Student: The target is a cupin type-2 domain-containing protein from Pseudomonadota: MGFNTGTIETEYAEVTEHWSPRVIADLNGQSVKLAKVQGQLAWHSHRDEDELFLIWKGSLTIEYRDRPHVHLKAGDFHVVPRGVEHNPIAEEECWIVLFEPSQTKHTGDVVTEKTKTLDAQRSHLPA

The starting design is a 63-residue minibinder: NEELEALAAQIDALERELQALYRLMEENPGTEEERRARKRFQAASLLLFAVRREKRRVERANQ

Folding the sequences together gives this model.
Amino acid sequence: MGFNTGTIETEYAEVTEHWSPRVIADLNGQSVKLAKVQGQLAWHSHRDEDELFLIWKGSLTIEYRDRPHVHLKAGDFHVVPRGVEHNPIAEEECWIVLFEPSQTKHTGDVVTEKTKTLDAQRSHLPA
Amino acid sequence: NEELEALAAQIDALERELQALYRLMEENPGTEEERRARKRFQAASLLLFAVRREKRRVERANQ
């Protein structure tokens, strides 16, 4: 068996829905993911994980609450620092390569599924 | 301005819905619940973008 080798364009052919990341590689506890996006994701942050966005095609704006927004075009990259709330937005379909840790790490990790989610624990959302 | 207030309220509601749907997708990978949440998320995401654009248009028109 050789190395894990592929072509990003070929892997994108398997990405058929927006906001549905496809993992194409794992290394050093991180995953490389491909996503196609349009519209707005959601305001969020990760306490202990930085997240890299690399733009493959199109354009992406990353909104921040307390600093200038970042505008990225194909070939640009940007690292969202841990603990910083941000919101990715694409007016037109954008192809993103993401580098981030392989598992979601928050208080409680994946075990959170057995406890109330952070949203449910803090939220008194109307039903 | 009542129009701007209504648009702002709609934006707030959509952002809360997106956050809830995003968490639901993360917590339920590979399930029918995730698939339903993703479809709702995709629609709400595009709507939110459109409403934000409309709010900016109205703001400019009022300047």

Where do they meet?

Tutor: Two binder helices lie against a site made mostly of target loops, including H18 to S20, Q38 to H44 and the stretch around E91. Every structure and every effect on binding here is predicted by a model, and none is measured in a laboratory.

Student: The first round tries S45K, in the binder's second helix. What happens?

Tutor: Computed binding goes down sharply. Binder S45 hydrogen-bonds to the backbone of target Q40, and with lysine there the model cannot place the binder reliably. A long side chain probably has no room so close to the target's main chain.

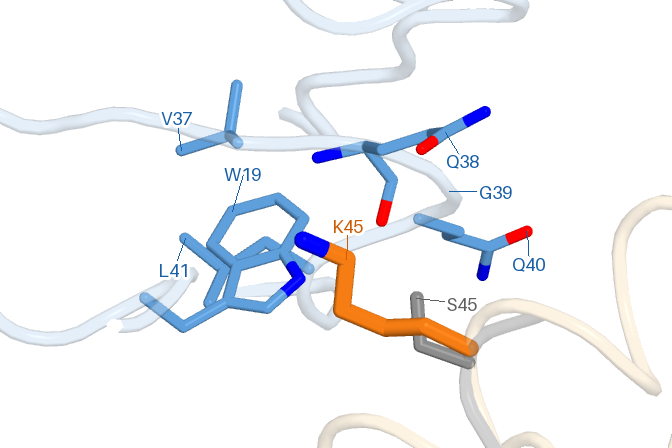
S45K laid onto the earlier pose near target Q38 to L41, with the old side chain gray, the new one orange and target residues blue. Each close-up shows one of several predicted models, with close polar atoms joined by dashes; the description keeps to bonds found in a majority of the models.

Student: What about F49V, one turn along?

Tutor: It ranks far higher and becomes the incumbent. Phenylalanine rests against target I89 and E91, whereas valine meets G39 and Q40. Elsewhere, binder E15 gains a hydrogen bond to target Q40, binder K39 a salt bridge to target E17, and binder S45 contact with target G39. The smaller side chain may let the whole binder settle closer.

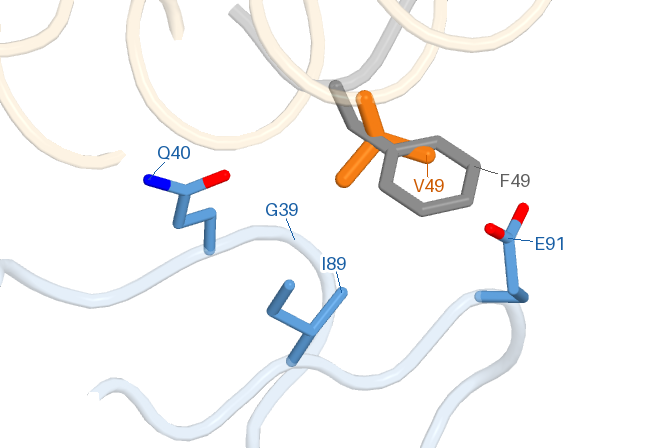
F49V with target G39, Q40, I89 and E91.

Student: And Y22F, in the first helix?

Tutor: Predicted affinity is essentially unchanged, so tyrosine stays. Phenylalanine keeps the contacts with target L41 and H44 and also touches A42, which suggests that the hydroxyl contributes little.

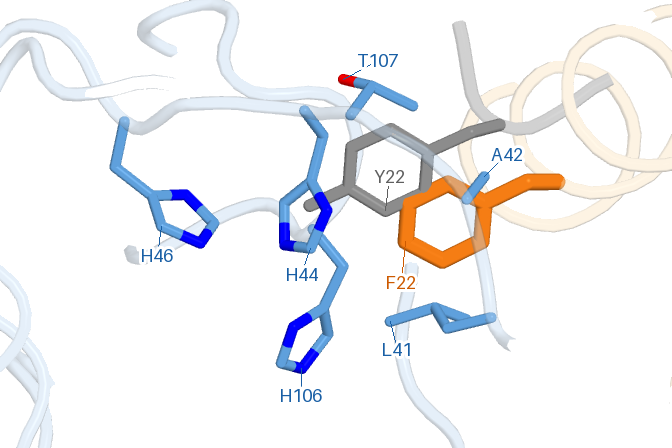
Y22F with target L41, A42 and H44.

Student: How does F41M, in the second helix, fare?

Tutor: Predicted affinity increases, and the edit joins F49V in the incumbent. Both side chains lie against target W19 and L41, but binder Q19 now also presses on target A42 and W43. Flexible methionine may fit this hydrophobic patch more comfortably than a rigid ring.

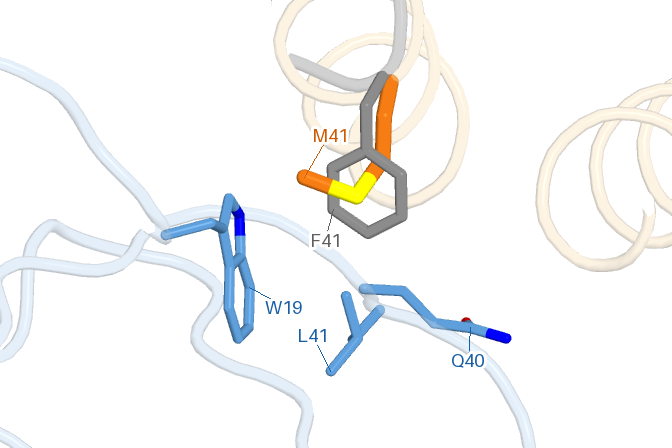
F41M with target W19, Q40 and L41.

Student: What does Q42Y do next door?

Tutor: It ranks lower and is dropped. Glutamine hydrogen-bonds to the backbone of target H18, while tyrosine only leans on that residue. Binder K39 also loses its salt bridge to target E17, and binder M41 its contact with target W19. A new contact between binder L18 and target Q40 apparently cannot compensate.

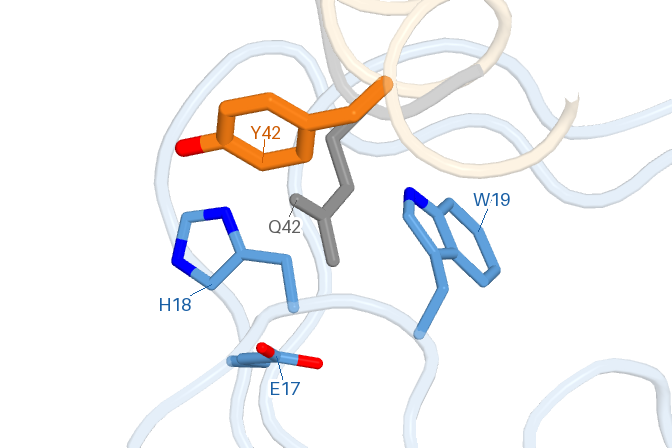
Q42Y with target E17, H18 and W19.

Student: Suppose E15L and K39R come together, one on each helix.

Tutor: The pair is predicted to impair binding severely. Leucine cannot make the hydrogen bond that binder E15 forms with target Q40, and only grazes Q40 and N87. Arginine keeps the positive charge of binder K39, yet loses the salt bridge to target E17 and finds no lasting partner. Either loss could be responsible.

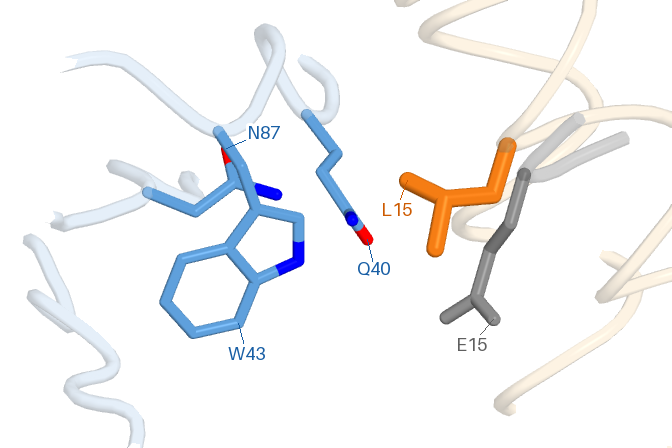
E15L with target Q40, W43 and N87.

Student: And Q42W?

Tutor: Computed binding goes down. Like tyrosine, tryptophan trades the hydrogen bond to the backbone of target H18 for simple packing. Again binder L18 gains target Q40, while binder K39 and M41 let go of target E17 and W19, respectively. Large rings here seem to unsettle their neighbours.

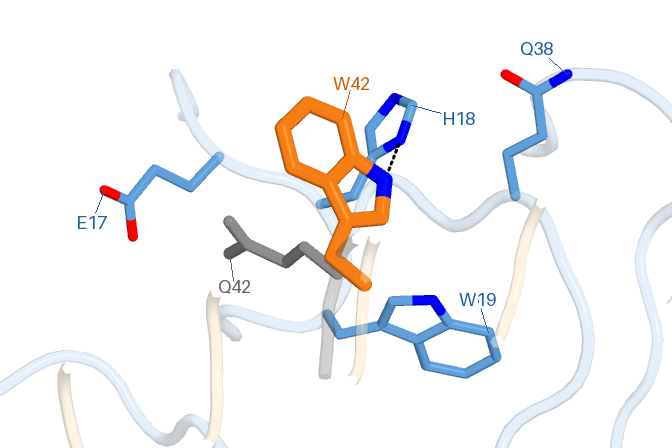
Q42W with target E17, H18, W19 and Q38.

Student: What comes of S45Y?

Tutor: The design is far less likely to bind, by the model. In the incumbent, binder S45 nestles against target G39 and Q40, hydrogen-bonds to the backbone of Q38, and makes a main-chain hydrogen bond with Q40. Tyrosine leaves no dependable binding arrangement, probably because its ring cannot fit that narrow space.

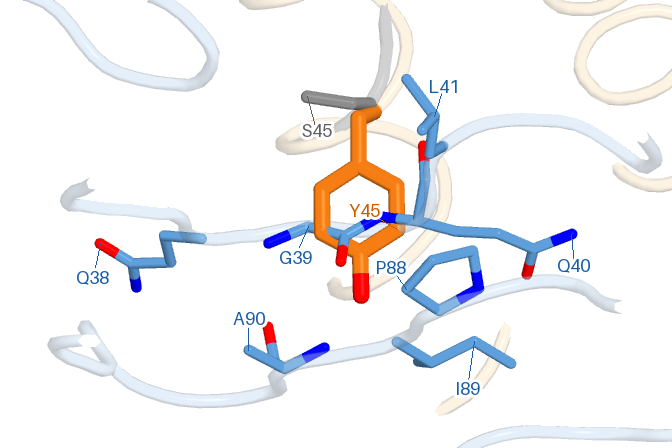
S45Y laid onto the earlier pose, with target Q38 to L41 and P88 to A90.

Student: The next round pairs S45W with R56Y, both in the second helix.

Tutor: That ranks far lower, and the model finds no convincing complex. The edits remove both the snug serine and the salt bridge from binder R56 to target E91. Earlier edits at binder position 45 make tryptophan the likely cause, but R56Y is not tested alone.

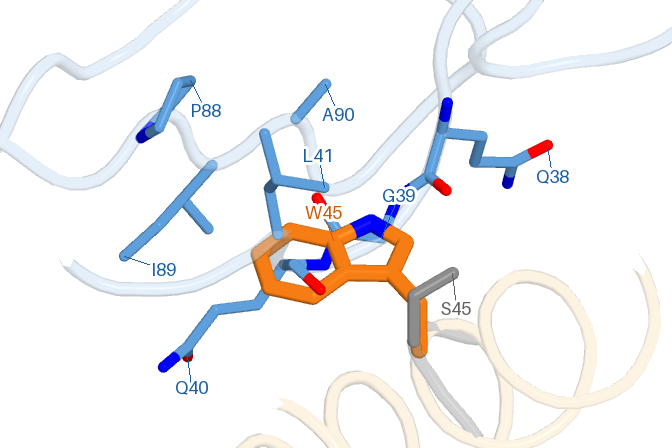
S45W laid onto the earlier pose, with target Q38 to L41 and P88 to A90.

Student: How about L18V in the first helix with R52P in the second?

Tutor: Predicted affinity decreases steeply, and the binder's placement becomes uncertain. In the incumbent, binder L18 only brushes target Q40 to A42, while binder R52 hydrogen-bonds to target Q40 and forms a salt bridge with target E63. Proline can replace neither bond and tends to break helices, so it is the stronger suspect, though the edits cannot be separated.

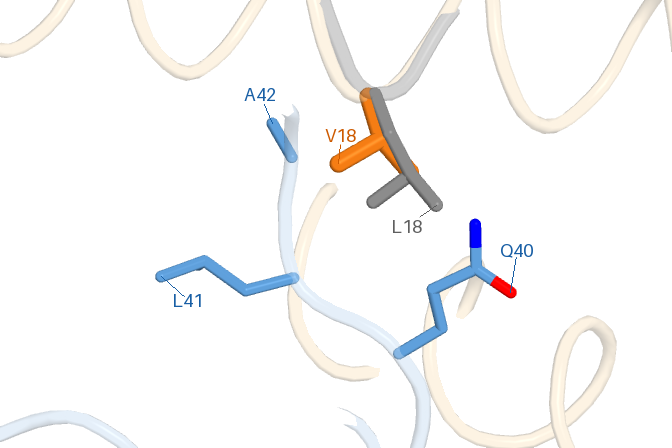
L18V laid onto the earlier pose, with target Q40, L41 and A42.

Student: What does R38A do, early in the second helix?

Tutor: It is predicted to impair binding greatly. Arginine hydrogen-bonds to the backbone of target W19 and lies against S20, whereas alanine holds no stable contact. Binder Q19, K39 and M41 also lose target A42, E17 and W19, respectively. A side chain that reaches the target here seems to steady the wider interface.

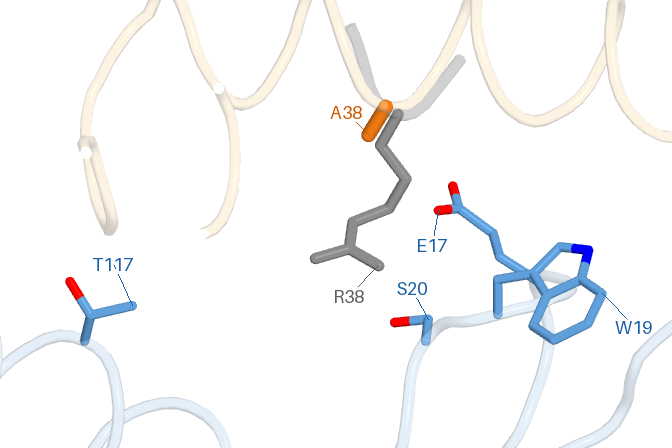
R38A with target E17, W19, S20 and T117.

Student: And G30E in the binder's loop, with R53H in the second helix?

Tutor: Together they rank lower. Binder position 30 has no consistent target contact with either residue. Binder R53 forms salt bridges with target E91 and E92, while the shorter, mostly neutral histidine touches and hydrogen-bonds to E91 alone. Binder Q19 also stops packing against target A42 and W43. Lost charge pairing is a plausible cause, though the loop edit may contribute.

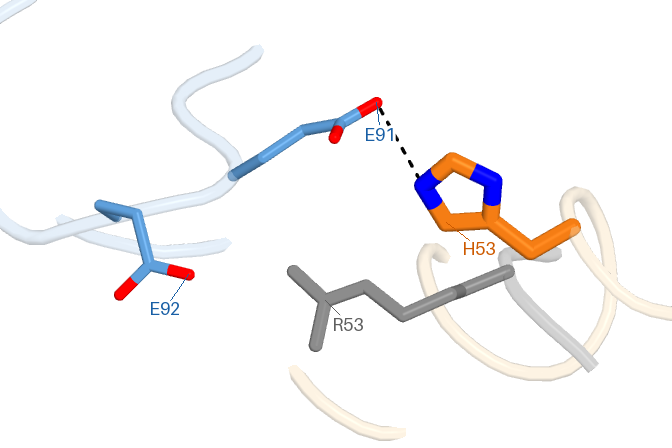
R53H with target E91 and E92.

Student: What happens with S45L?

Tutor: Computed binding falls a long way. Serine's close fit against target Q38 to Q40 gives way to a complex the model cannot settle on. Charged, aromatic and aliphatic replacements all behave alike here, which points to size as the shared problem.

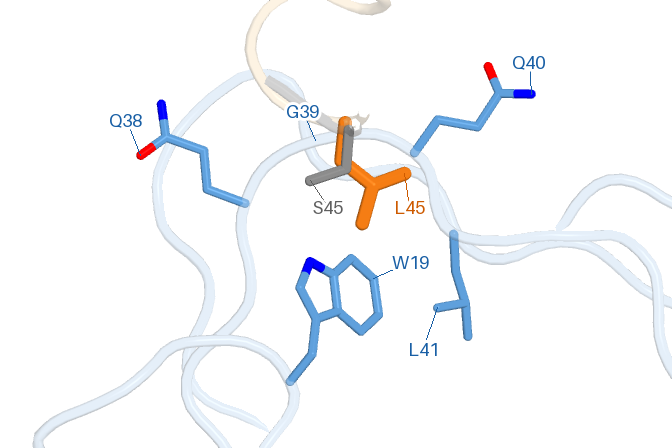
S45L laid onto the earlier pose, with target W19 and Q38 to L41.

Student: And Q42E?

Tutor: The model makes it less likely to bind. Glutamate keeps the hydrogen bond to the backbone of target H18 and packs against that residue, while binder Q19 loses contact with target A42. These contacts hardly explain the result, although a new negative charge near target E17 may be unfavorable.

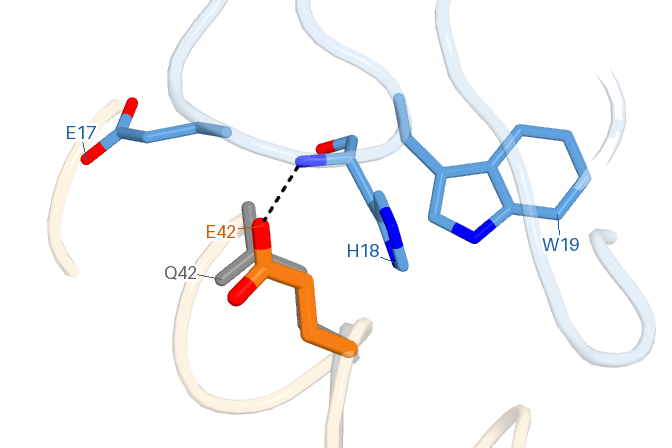
Q42E with target E17, H18 and W19.

Student: What about L18F with L48A, one on each helix?

Tutor: Predicted affinity decreases markedly. Phenylalanine presses on target L41 and A42, which binder L18 only skims, and alanine still touches target Q40 as binder L48 does. But the binder shifts: its Q19 stops packing against target W43, and its Y22 loses target A42 and H44. The added bulk, the lost bulk or both could drive that movement.

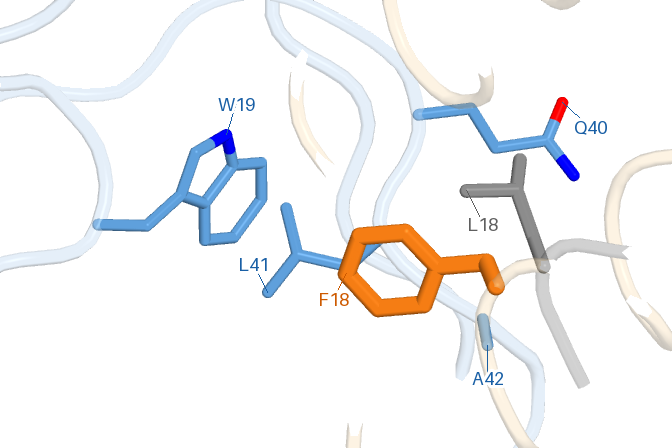
L18F with target W19, Q40, L41 and A42.

Student: How does Y22H compare?

Tutor: It ranks about level with the incumbent and is not kept. Histidine covers target L41, A42 and H44 just as tyrosine does. Binder R38 gains contact with target E17, while binder Q19 loses its packing against target A42 and W43. The position appears to accept several kinds of flat ring.

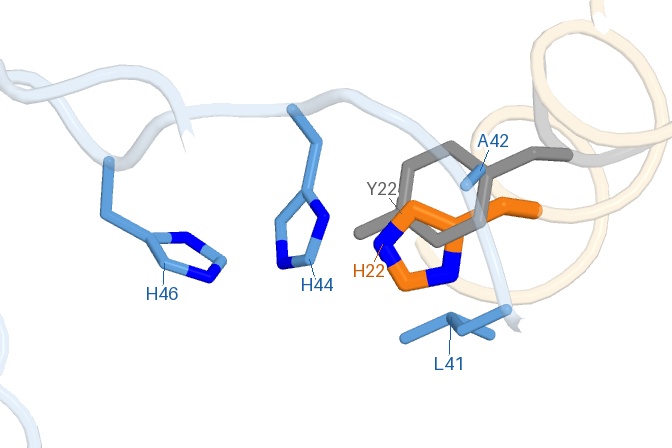
Y22H with target L41, A42, H44 and H46.

Student: And R38F with R52K, both in the second helix?

Tutor: Computed binding goes up, and this becomes the incumbent. Phenylalanine gives up arginine's hydrogen bond to the backbone of target W19 but lies against W19, S20, T107 and G108. Lysine keeps the hydrogen bond to target Q40 without the salt bridge to E63, and binder Q19 loses contact with target A42. The ring's broader packing may explain the gain, but neither edit is tested alone.

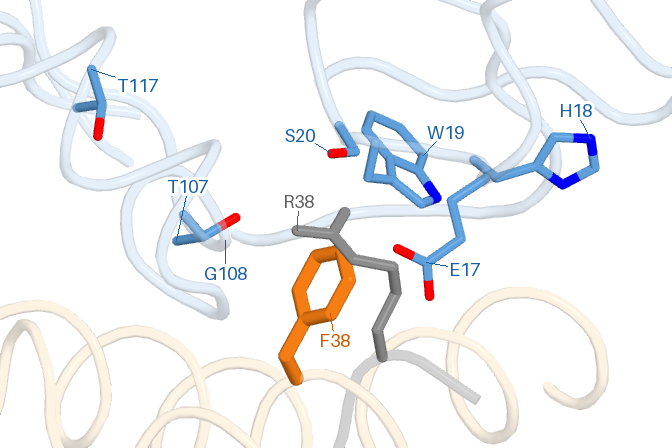
R38F with target W19, S20, T107 and G108.

Student: Which design ranks highest overall?

Tutor: The one carrying F49V, F41M, R38F and R52K, which ranks far above the start and has a confidently predicted interface: NEELEALAAQIDALERELQALYRLMEENPGTEEERRAFKRMQAASLLLVAVKREKRRVERANQ

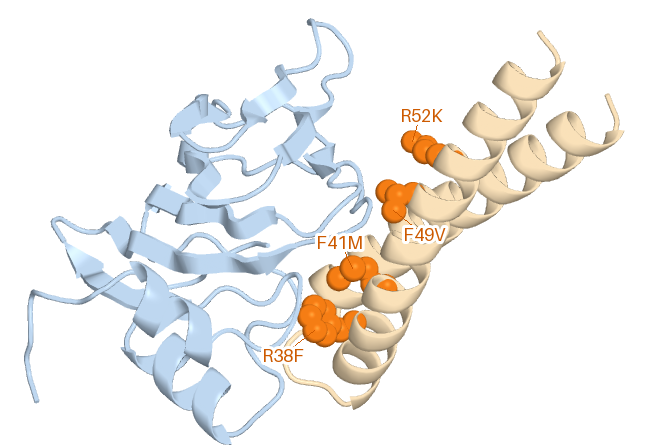
The whole final complex, with the target pale blue, the binder pale orange and the side chains that differ from the start as orange spheres.

Student: So what does this target want from a binder?

Tutor: The predictions favor a helix lying close against target Q38 to Q40, with a small serine at binder position 45 and a compact valine at 49. Beside that, they favor methionine at binder position 41, against target W19 and L41, and a substantial side chain at binder position 38, where phenylalanine does best in the company of K52. At binder position 22, tyrosine, phenylalanine and histidine serve about equally.

Polar contacts surround this core in the model. Binder Q19 and Q42 hydrogen-bond to the target backbone at W43 and H18, and binder E15 and K52 to target Q40. Binder K39 pairs with target E17, and binder R53 and R56 with the acidic patch at target E91 and E92.

On the binder, the predictions argue against bulk at 45, alanine at 38, and large rings or a negative charge at 42. Less certainly, since the evidence comes from paired edits, they also discourage proline within the second helix, moving bulk from 48 to 18, and giving up the polar contacts at 15, 39 and 53.